The site on Immunity protein 22 from Micromonosporaceae mixes aromatic rings with acidic side chains and exposed backbone. A binder has to cover the rings while leaving the nearby polar groups with hydrogen-bond partners, whether its own or water. Every structure and every effect on binding here is a computational call from a prediction model, not a measurement.

Target sequence: MSYDLAVWEGDPPSDDEAAGETYDALYHRYFENEAQPPTPRILAYVDAVSTRWPDLYGHEAQLFPLSNGLIDEASGPMVYFTMPFNRADEVSAAAAQLAADHGLVCYDPRWAHARPAAGHEH

Starting nanobody (VHH): QLQLVESGGGLVQAGGSMRLSCAASGSIRGVLKGWHRQAPGKQRELVAAINPVETYYDDSVKGRFTISRDNTKNTVYLQMNSLKVEDTAVYYCARSIGSDLDSVKYWGQGTQVTVSS

Numbering runs sequentially along each chain, without an antibody scheme. At the start, CDR1 lies against target Tyr27, Phe31 and Glu73, CDR2 covers the target's N-terminus and Thr82 to Pro84, and CDR3 reaches target Asp4 and Glu32. Each step edits the current lead, the best design so far.

Step 1 is D100F, at a CDR3 aspartate with no stable target contact. For this variant, predicted affinity holds steady, and the lead is unchanged. The phenylalanine finds no lasting partner either, and binder Val31 loses its contact with target Tyr80.

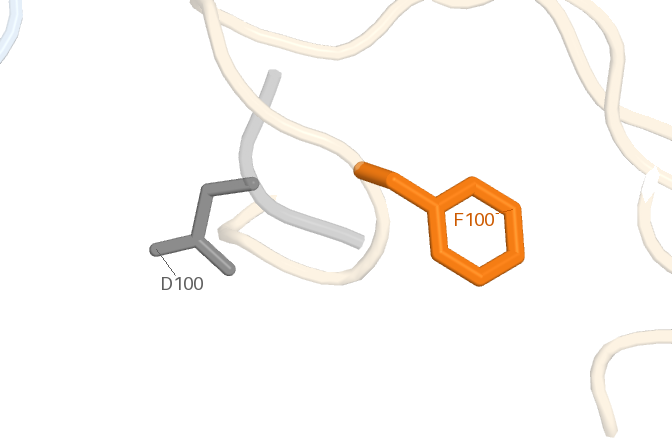
D100F, with the old side chain gray and the new one orange; target residues, blue in close-ups, are too distant to appear. Here and below, any dashes link polar atoms that lie close in one sampled model; only those that persist from model to model count as bonds in the text.

Step 2 is G26L+I50N. Binder Gly26 grazes target Asn33 and its neighbours, while Ile50 in CDR2 has no regular partner. Computed against the current lead, the outcome is negative for binding. Leu26 rests on target Asn33 and Asn50 on target Phe64, but binder Ser27 loses its hold on target Phe31 and Asn33. Disturbing CDR1 may cost more than the new contacts return.

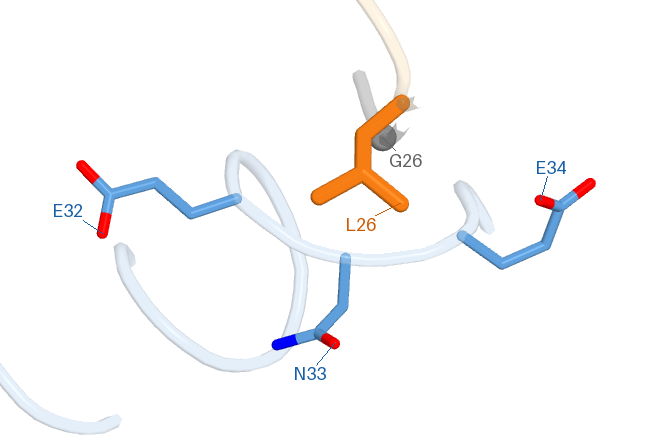
G26L beside target Glu32, Asn33 and Glu34.

Step 3 is S27F+V53L. Binder Ser27 touches target Phe31 and pairs backbones with Asn33; Val53 in CDR2 sits on target Tyr57, Thr82, Met83 and Pro84. Under these edits, modelled affinity moves downward. Phe27 spreads over target Phe31, Ala35 and Glu73, which binder Arg29 vacates, and Leu53 trades target Tyr57 for Leu63. Either enlargement could be spoiling an existing fit.

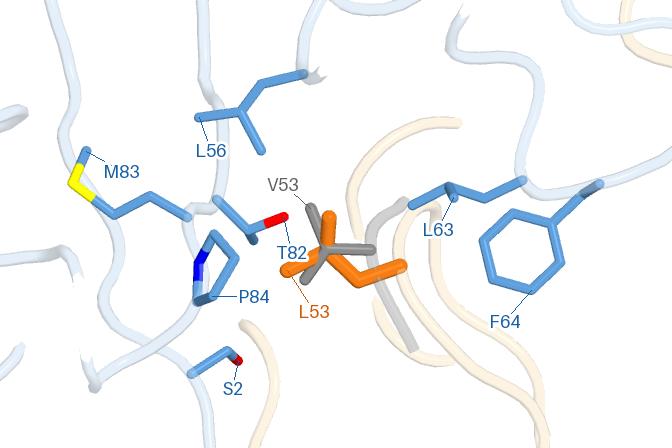
V53L among target Leu63, Thr82, Met83 and Pro84.

Step 4 is I50K+Y106A. Binder Ile50 has no stable contact, whereas Tyr106 in CDR3 lies against target Glu32 and hydrogen-bonds to it. According to the prediction, this variant binds worse than the current lead. Its placement is too uncertain to read contacts from. Removing the tyrosine is a plausible cause, though the lysine may contribute.

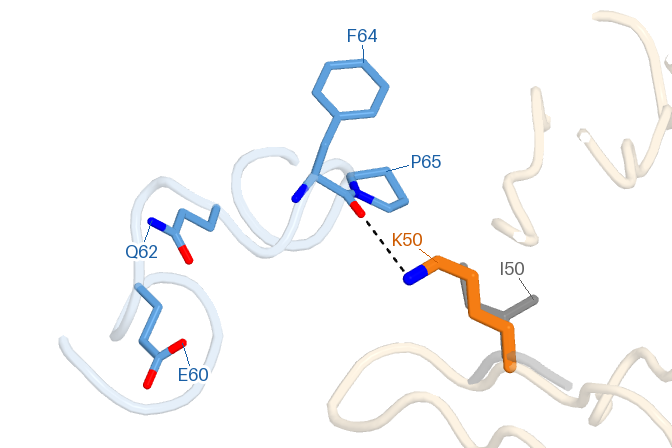
I50K with target Glu60, Gln62, Phe64 and Pro65.

Step 5 is S96Y+I97R, at adjacent CDR3 positions that do not consistently touch the target. When the pair is modelled, the complex is stabilized, and this variant becomes the current lead. Neither new side chain makes a lasting contact, so the interface does not explain the gain. An effect on loop shape or overall charge is possible.

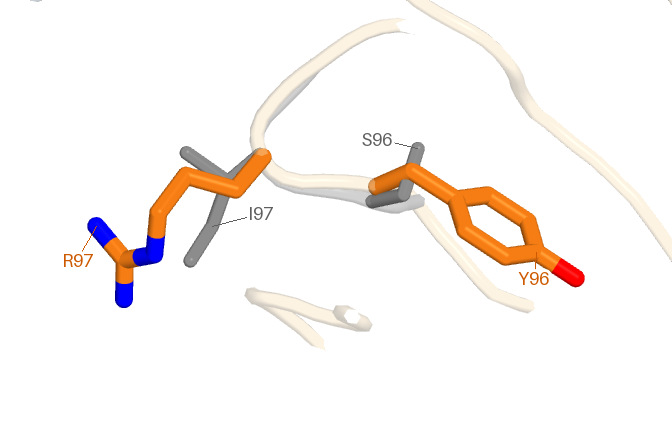
S96Y+I97R, with no target residue near enough to draw.

Step 6 is G26H+R95F. Binder Gly26 skims target Glu32 to Glu34, and Arg95 in CDR3 hydrogen-bonds to target Tyr27 and the Phe31 backbone. For this variant, computed affinity stays about level, and the lead stands. Phe95 has no regular partner, and His26 only brushes target Glu34. The pose shifts, pairing binder Ser27 with the backbone of target Ala35 instead of Asn33 and bringing binder Ile28 onto target Phe31 and Glu32, which may offset the lost bonds.

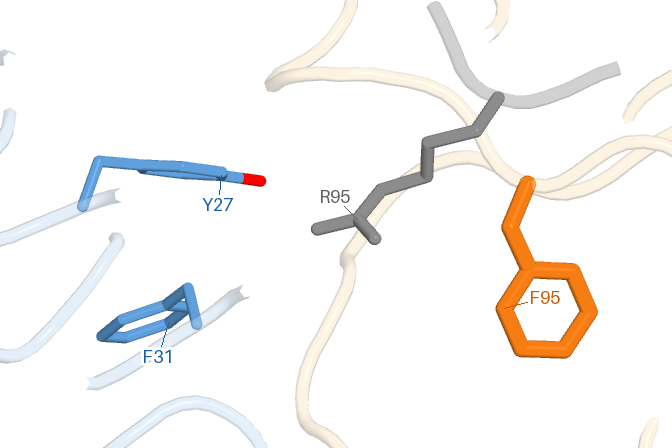
R95F with target Tyr27 and Phe31.

Step 7 is D100S+V104A, at CDR3 residues without persistent target contacts. Set against the current lead, the pair computes as negative for binding. The replacements also lack partners, but binder Arg95 loses its hydrogen bonds and binder Lys105 its salt bridge, while the CDR1 backbone gains bonds to target Tyr27. This suggests an indirect effect on how CDR3 sits.

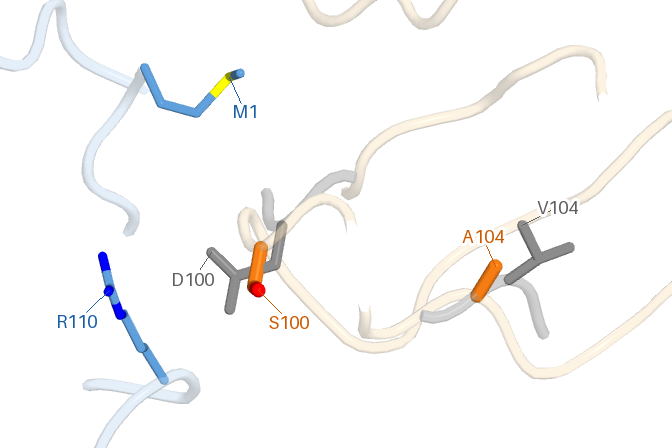
D100S+V104A with target Met1 and Arg110.

Step 8 is S99R. In the current lead, this CDR3 serine hydrogen-bonds to the backbone of target Ser2 and, through its own backbone, to target Asp4. Under S99R, predicted affinity falls. The arginine reaches instead to target Tyr23 and forms a salt bridge with target Asp24. It is probably too long for the serine's niche, and the new ion pair apparently does not compensate.

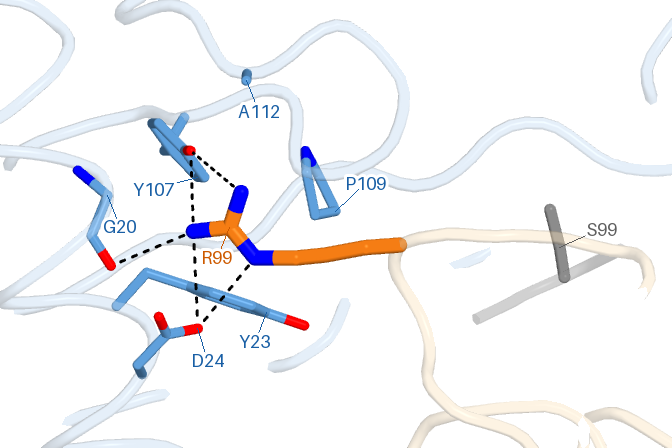
S99R near target Tyr23 and Asp24, with the old binder laid onto the new pose.

Step 9 is E54R+R95K. Glu54 in CDR2 bonds to the backbone of target Met1 and Ser2, and binder Arg95 to target Tyr27 and Phe31. The prediction has this variant binding less well than the current lead. Arg54 still engages both N-terminal residues, though no longer the Ser2 backbone, and Lys95 keeps only the bond to Phe31. Reversing a charge beside the positive N-terminus may be unfavourable, but the two edits cannot be separated.

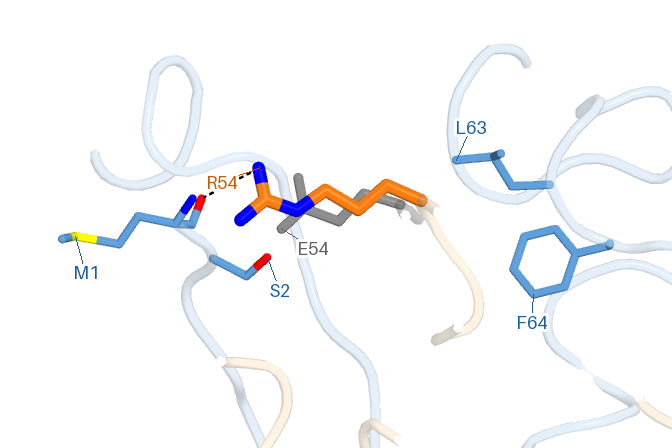
E54R with target Met1, Ser2, Leu63 and Phe64.

Step 10 is R97P+G98N in CDR3. Binder Arg97 has no stable contact, and Gly98 only brushes target Asp4 and Tyr80. When these edits are modelled, the complex is essentially unaffected, so they are not kept. Pro97 grazes target Tyr23 and Tyr80, and Asn98 leans on target Arg110, contacts that seem to bring little net benefit.

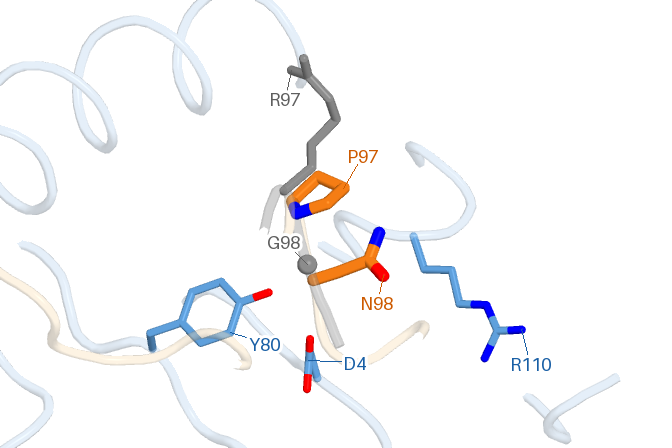
R97P+G98N with target Asp4, Tyr80 and Arg110.

Step 11 is V31F+Y106N. Val31 in CDR1 nestles against target Tyr27 and Tyr80, and binder Tyr106 holds target Glu32. For this variant, predicted affinity declines sharply. The new phenylalanine still touches both tyrosines, but Asn106 and binder Leu2 come away from Glu32, which pairs with binder Arg95 instead. As in step 4, loss of Tyr106 is a suspect, though the extra bulk in CDR1 could also matter.

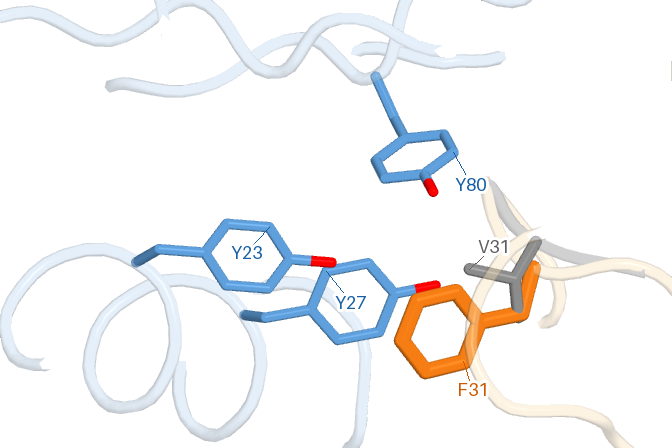
V31F with target Tyr23, Tyr27 and Tyr80.

Step 12 is R29N+N51W. Arg29 in CDR1 stretches across target Phe31, Ala35, Asp72 and Glu73 and bonds to the Asp72 backbone; Asn51 in CDR2 bonds to target Ser2. Computed against the current lead, the result is strongly negative for binding. No reliable pose emerges. Shortening a well-connected side chain and enlarging a small polar one could each be damaging.

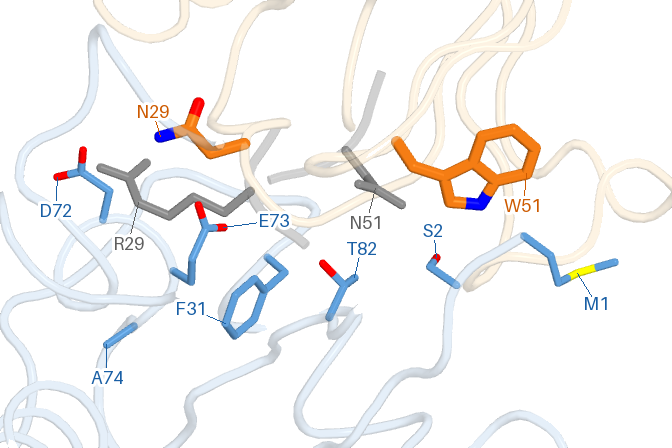
R29N+N51W with target Ser2, Phe31, Asp72, Glu73 and Thr82.

Step 13 is S99Y, at the binder serine that bonds to target Ser2 and Asp4. Under this edit, expected affinity drops steeply, and the binder cannot be placed with confidence. Together with S99R, this single edit suggests that the position has little room for a large side chain.

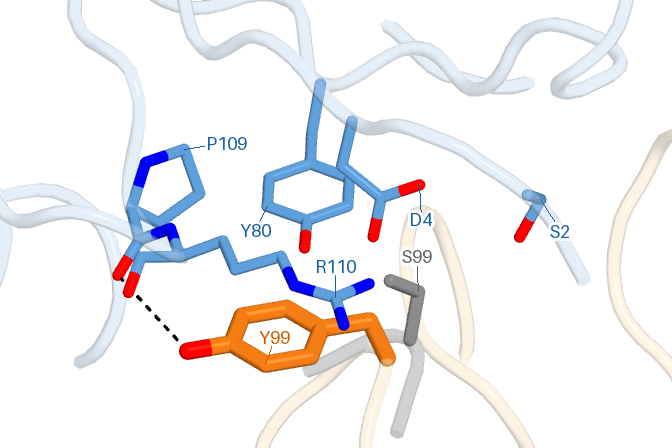
S99Y with target Ser2, Asp4, Tyr80 and Arg110.

Step 14 is N51D, at the CDR2 asparagine that bonds to target Ser2. According to the prediction, the variant binds much like the current lead, which stays in place. Aspartate keeps the hydrogen bond, so similar size and an accepting oxygen appear sufficient, even with the added charge.

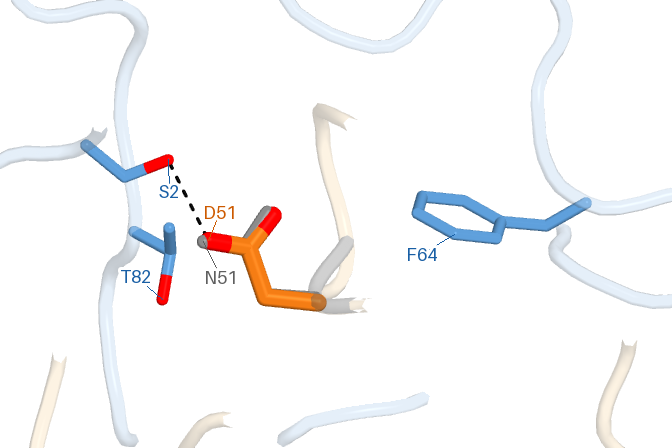
N51D with target Ser2, Phe64 and Thr82.

Step 15 is N51L+T55P in CDR2. Binder Asn51 bonds to target Ser2, and binder Thr55 lightly touches target Leu63. When the pair is modelled, the complex is greatly destabilized. Leu51 merely grazes target Phe64, and Pro55 has no regular partner. Binder Pro52 also leaves target Glu73, and binder Val53 leaves target Thr82 and Met83. The missing hydrogen bond, proline's backbone constraint or both may unseat the loop.

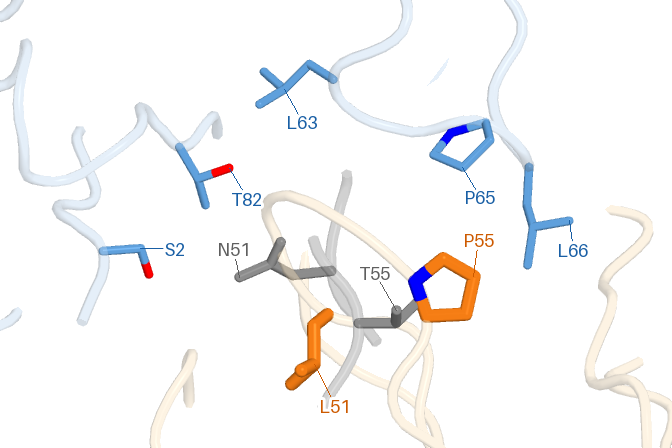
N51L+T55P with target Ser2, Leu63 and Thr82.

Step 16 is K33H+D100F. Neither Lys33 in CDR1 nor Asp100 in CDR3 has a lasting target contact. For this variant, predicted affinity improves, and it becomes the current lead. His33 has no stable partner, but Phe100 lies against target Arg110, possibly a cation–π interaction, and the backbone of binder Gly30 gains a bond to target Thr82. D100F alone is neutral in step 1, so the gain may come from His33 or from the ring's new context, which includes Tyr96 and Arg97.

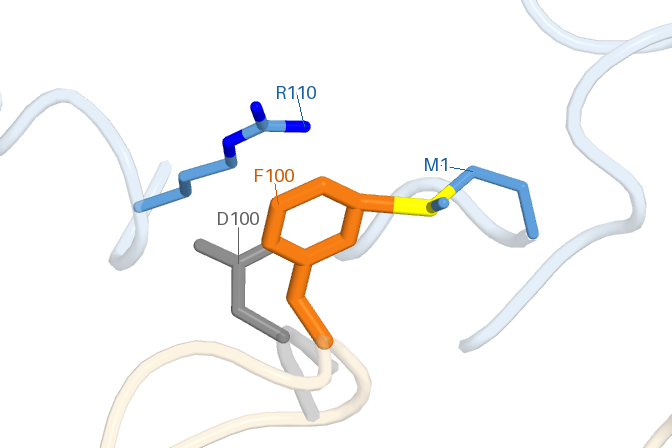
D100F with target Met1 and Arg110.

Step 17 is R29M+F100Y. Binder Arg29 spans target Phe31, Ala35, Asp72 and Glu73, and binder Phe100 rests on target Arg110. Relative to the current lead, the computed outcome is heavily negative for binding. Both replacements preserve that packing, but methionine lacks the bond to the Asp72 backbone and offers no positive charge to this acidic patch. That is the likelier cause, although the tyrosine is not tested alone.

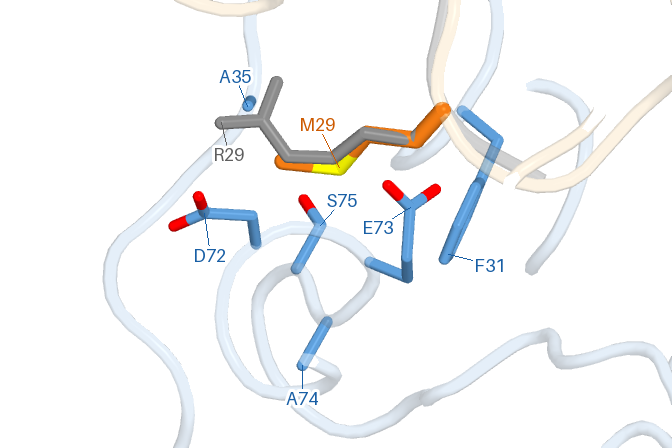
R29M with target Phe31, Ala35, Asp72 and Glu73.

Step 18 is S27W, at the CDR1 serine that touches target Phe31 and pairs backbones with Asn33. Under S27W, modelled affinity moves far downward. The backbone bond disappears, and the indole covers target Phe31, Ala35, Asp72 and Glu73, while binder Arg29 loses the first two. As with S27F, a large ring appears to compete with the arginine for the same surface.

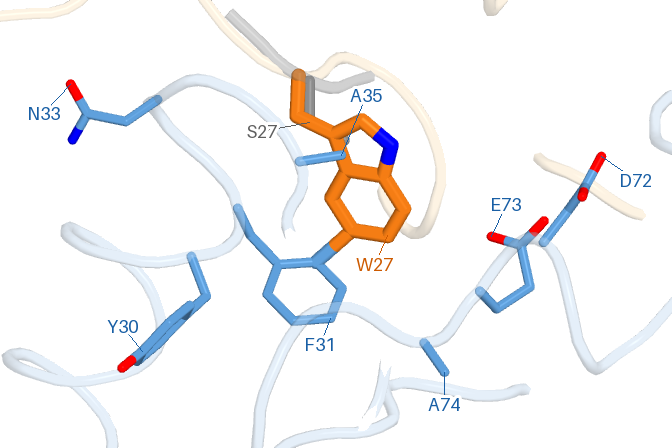
S27W with target Phe31, Asn33, Ala35, Asp72 and Glu73.

Step 19 is K105D, at a CDR3 lysine that forms a salt bridge with target Glu32. According to the prediction, this variant binds better than the current lead and replaces it. Asp105 puts a negative charge close to Glu32, which would ordinarily be unfavourable, so the contacts do not explain the improvement.

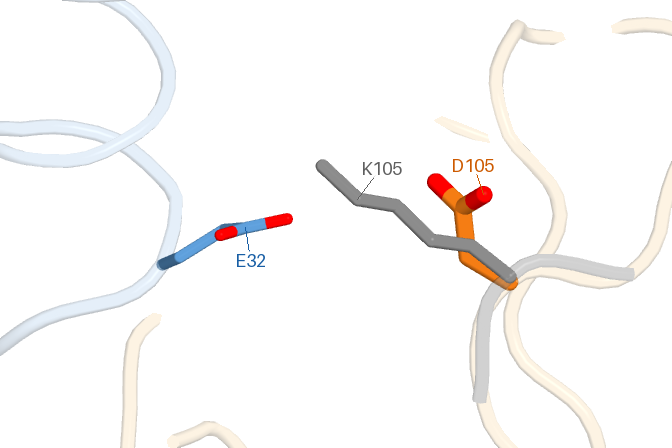
K105D beside target Glu32.

The best design overall carries K33H+S96Y+I97R+D100F+K105D, from steps 5, 16 and 19. It is predicted to bind far better than the start, with a confidently modelled interface.

Final sequence: QLQLVESGGGLVQAGGSMRLSCAASGSIRGVLHGWHRQAPGKQRELVAAINPVETYYDDSVKGRFTISRDNTKNTVYLQMNSLKVEDTAVYYCARYRGSFLDSVDYWGQGTQVTVSS

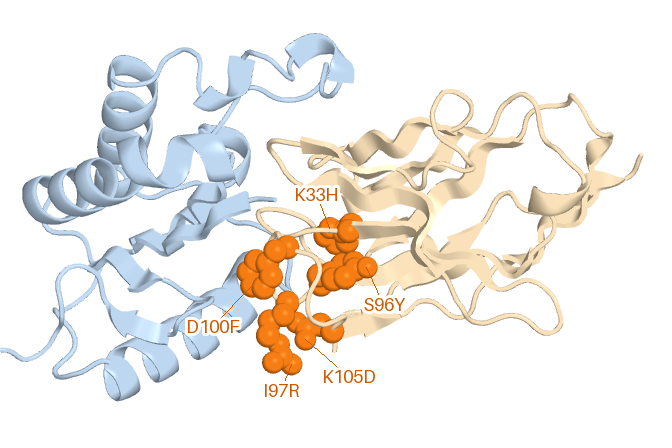
The whole final complex, with the target pale blue, the binder pale orange and side chains that differ from the start as orange spheres.

The predictions favour keeping the core CDR1 and CDR2 contacts. In CDR1, that means a small residue at 27, arginine at 29 to combine packing with a backbone bond at the target's acidic patch, and valine at 31 against target Tyr27 and Tyr80. In CDR2, it means asparagine or aspartate at 51 for target Ser2, compact hydrophobic Pro52 and Val53 over target Tyr57 and Thr82, and Glu54 at the target's N-terminus. Framework Arg69 and Asn71 also engage target Glu73, though these two, like Pro52, are never varied.

In CDR3, the favoured pattern is a small polar residue at 99 beside target Asp4, phenylalanine at 100 against target Arg110 (accompanied by binder His33), and tyrosine at 106 on target Glu32. Binder Asp105 and the Tyr96 and Arg97 pair are also preferred, for reasons the contacts do not reveal. The clearest things to avoid are bulky side chains at binder positions 27 and 99, where single edits weaken predicted binding. Paired edits argue, less directly, against removing binder Arg29 or Tyr106 and against a large hydrophobic residue at 51.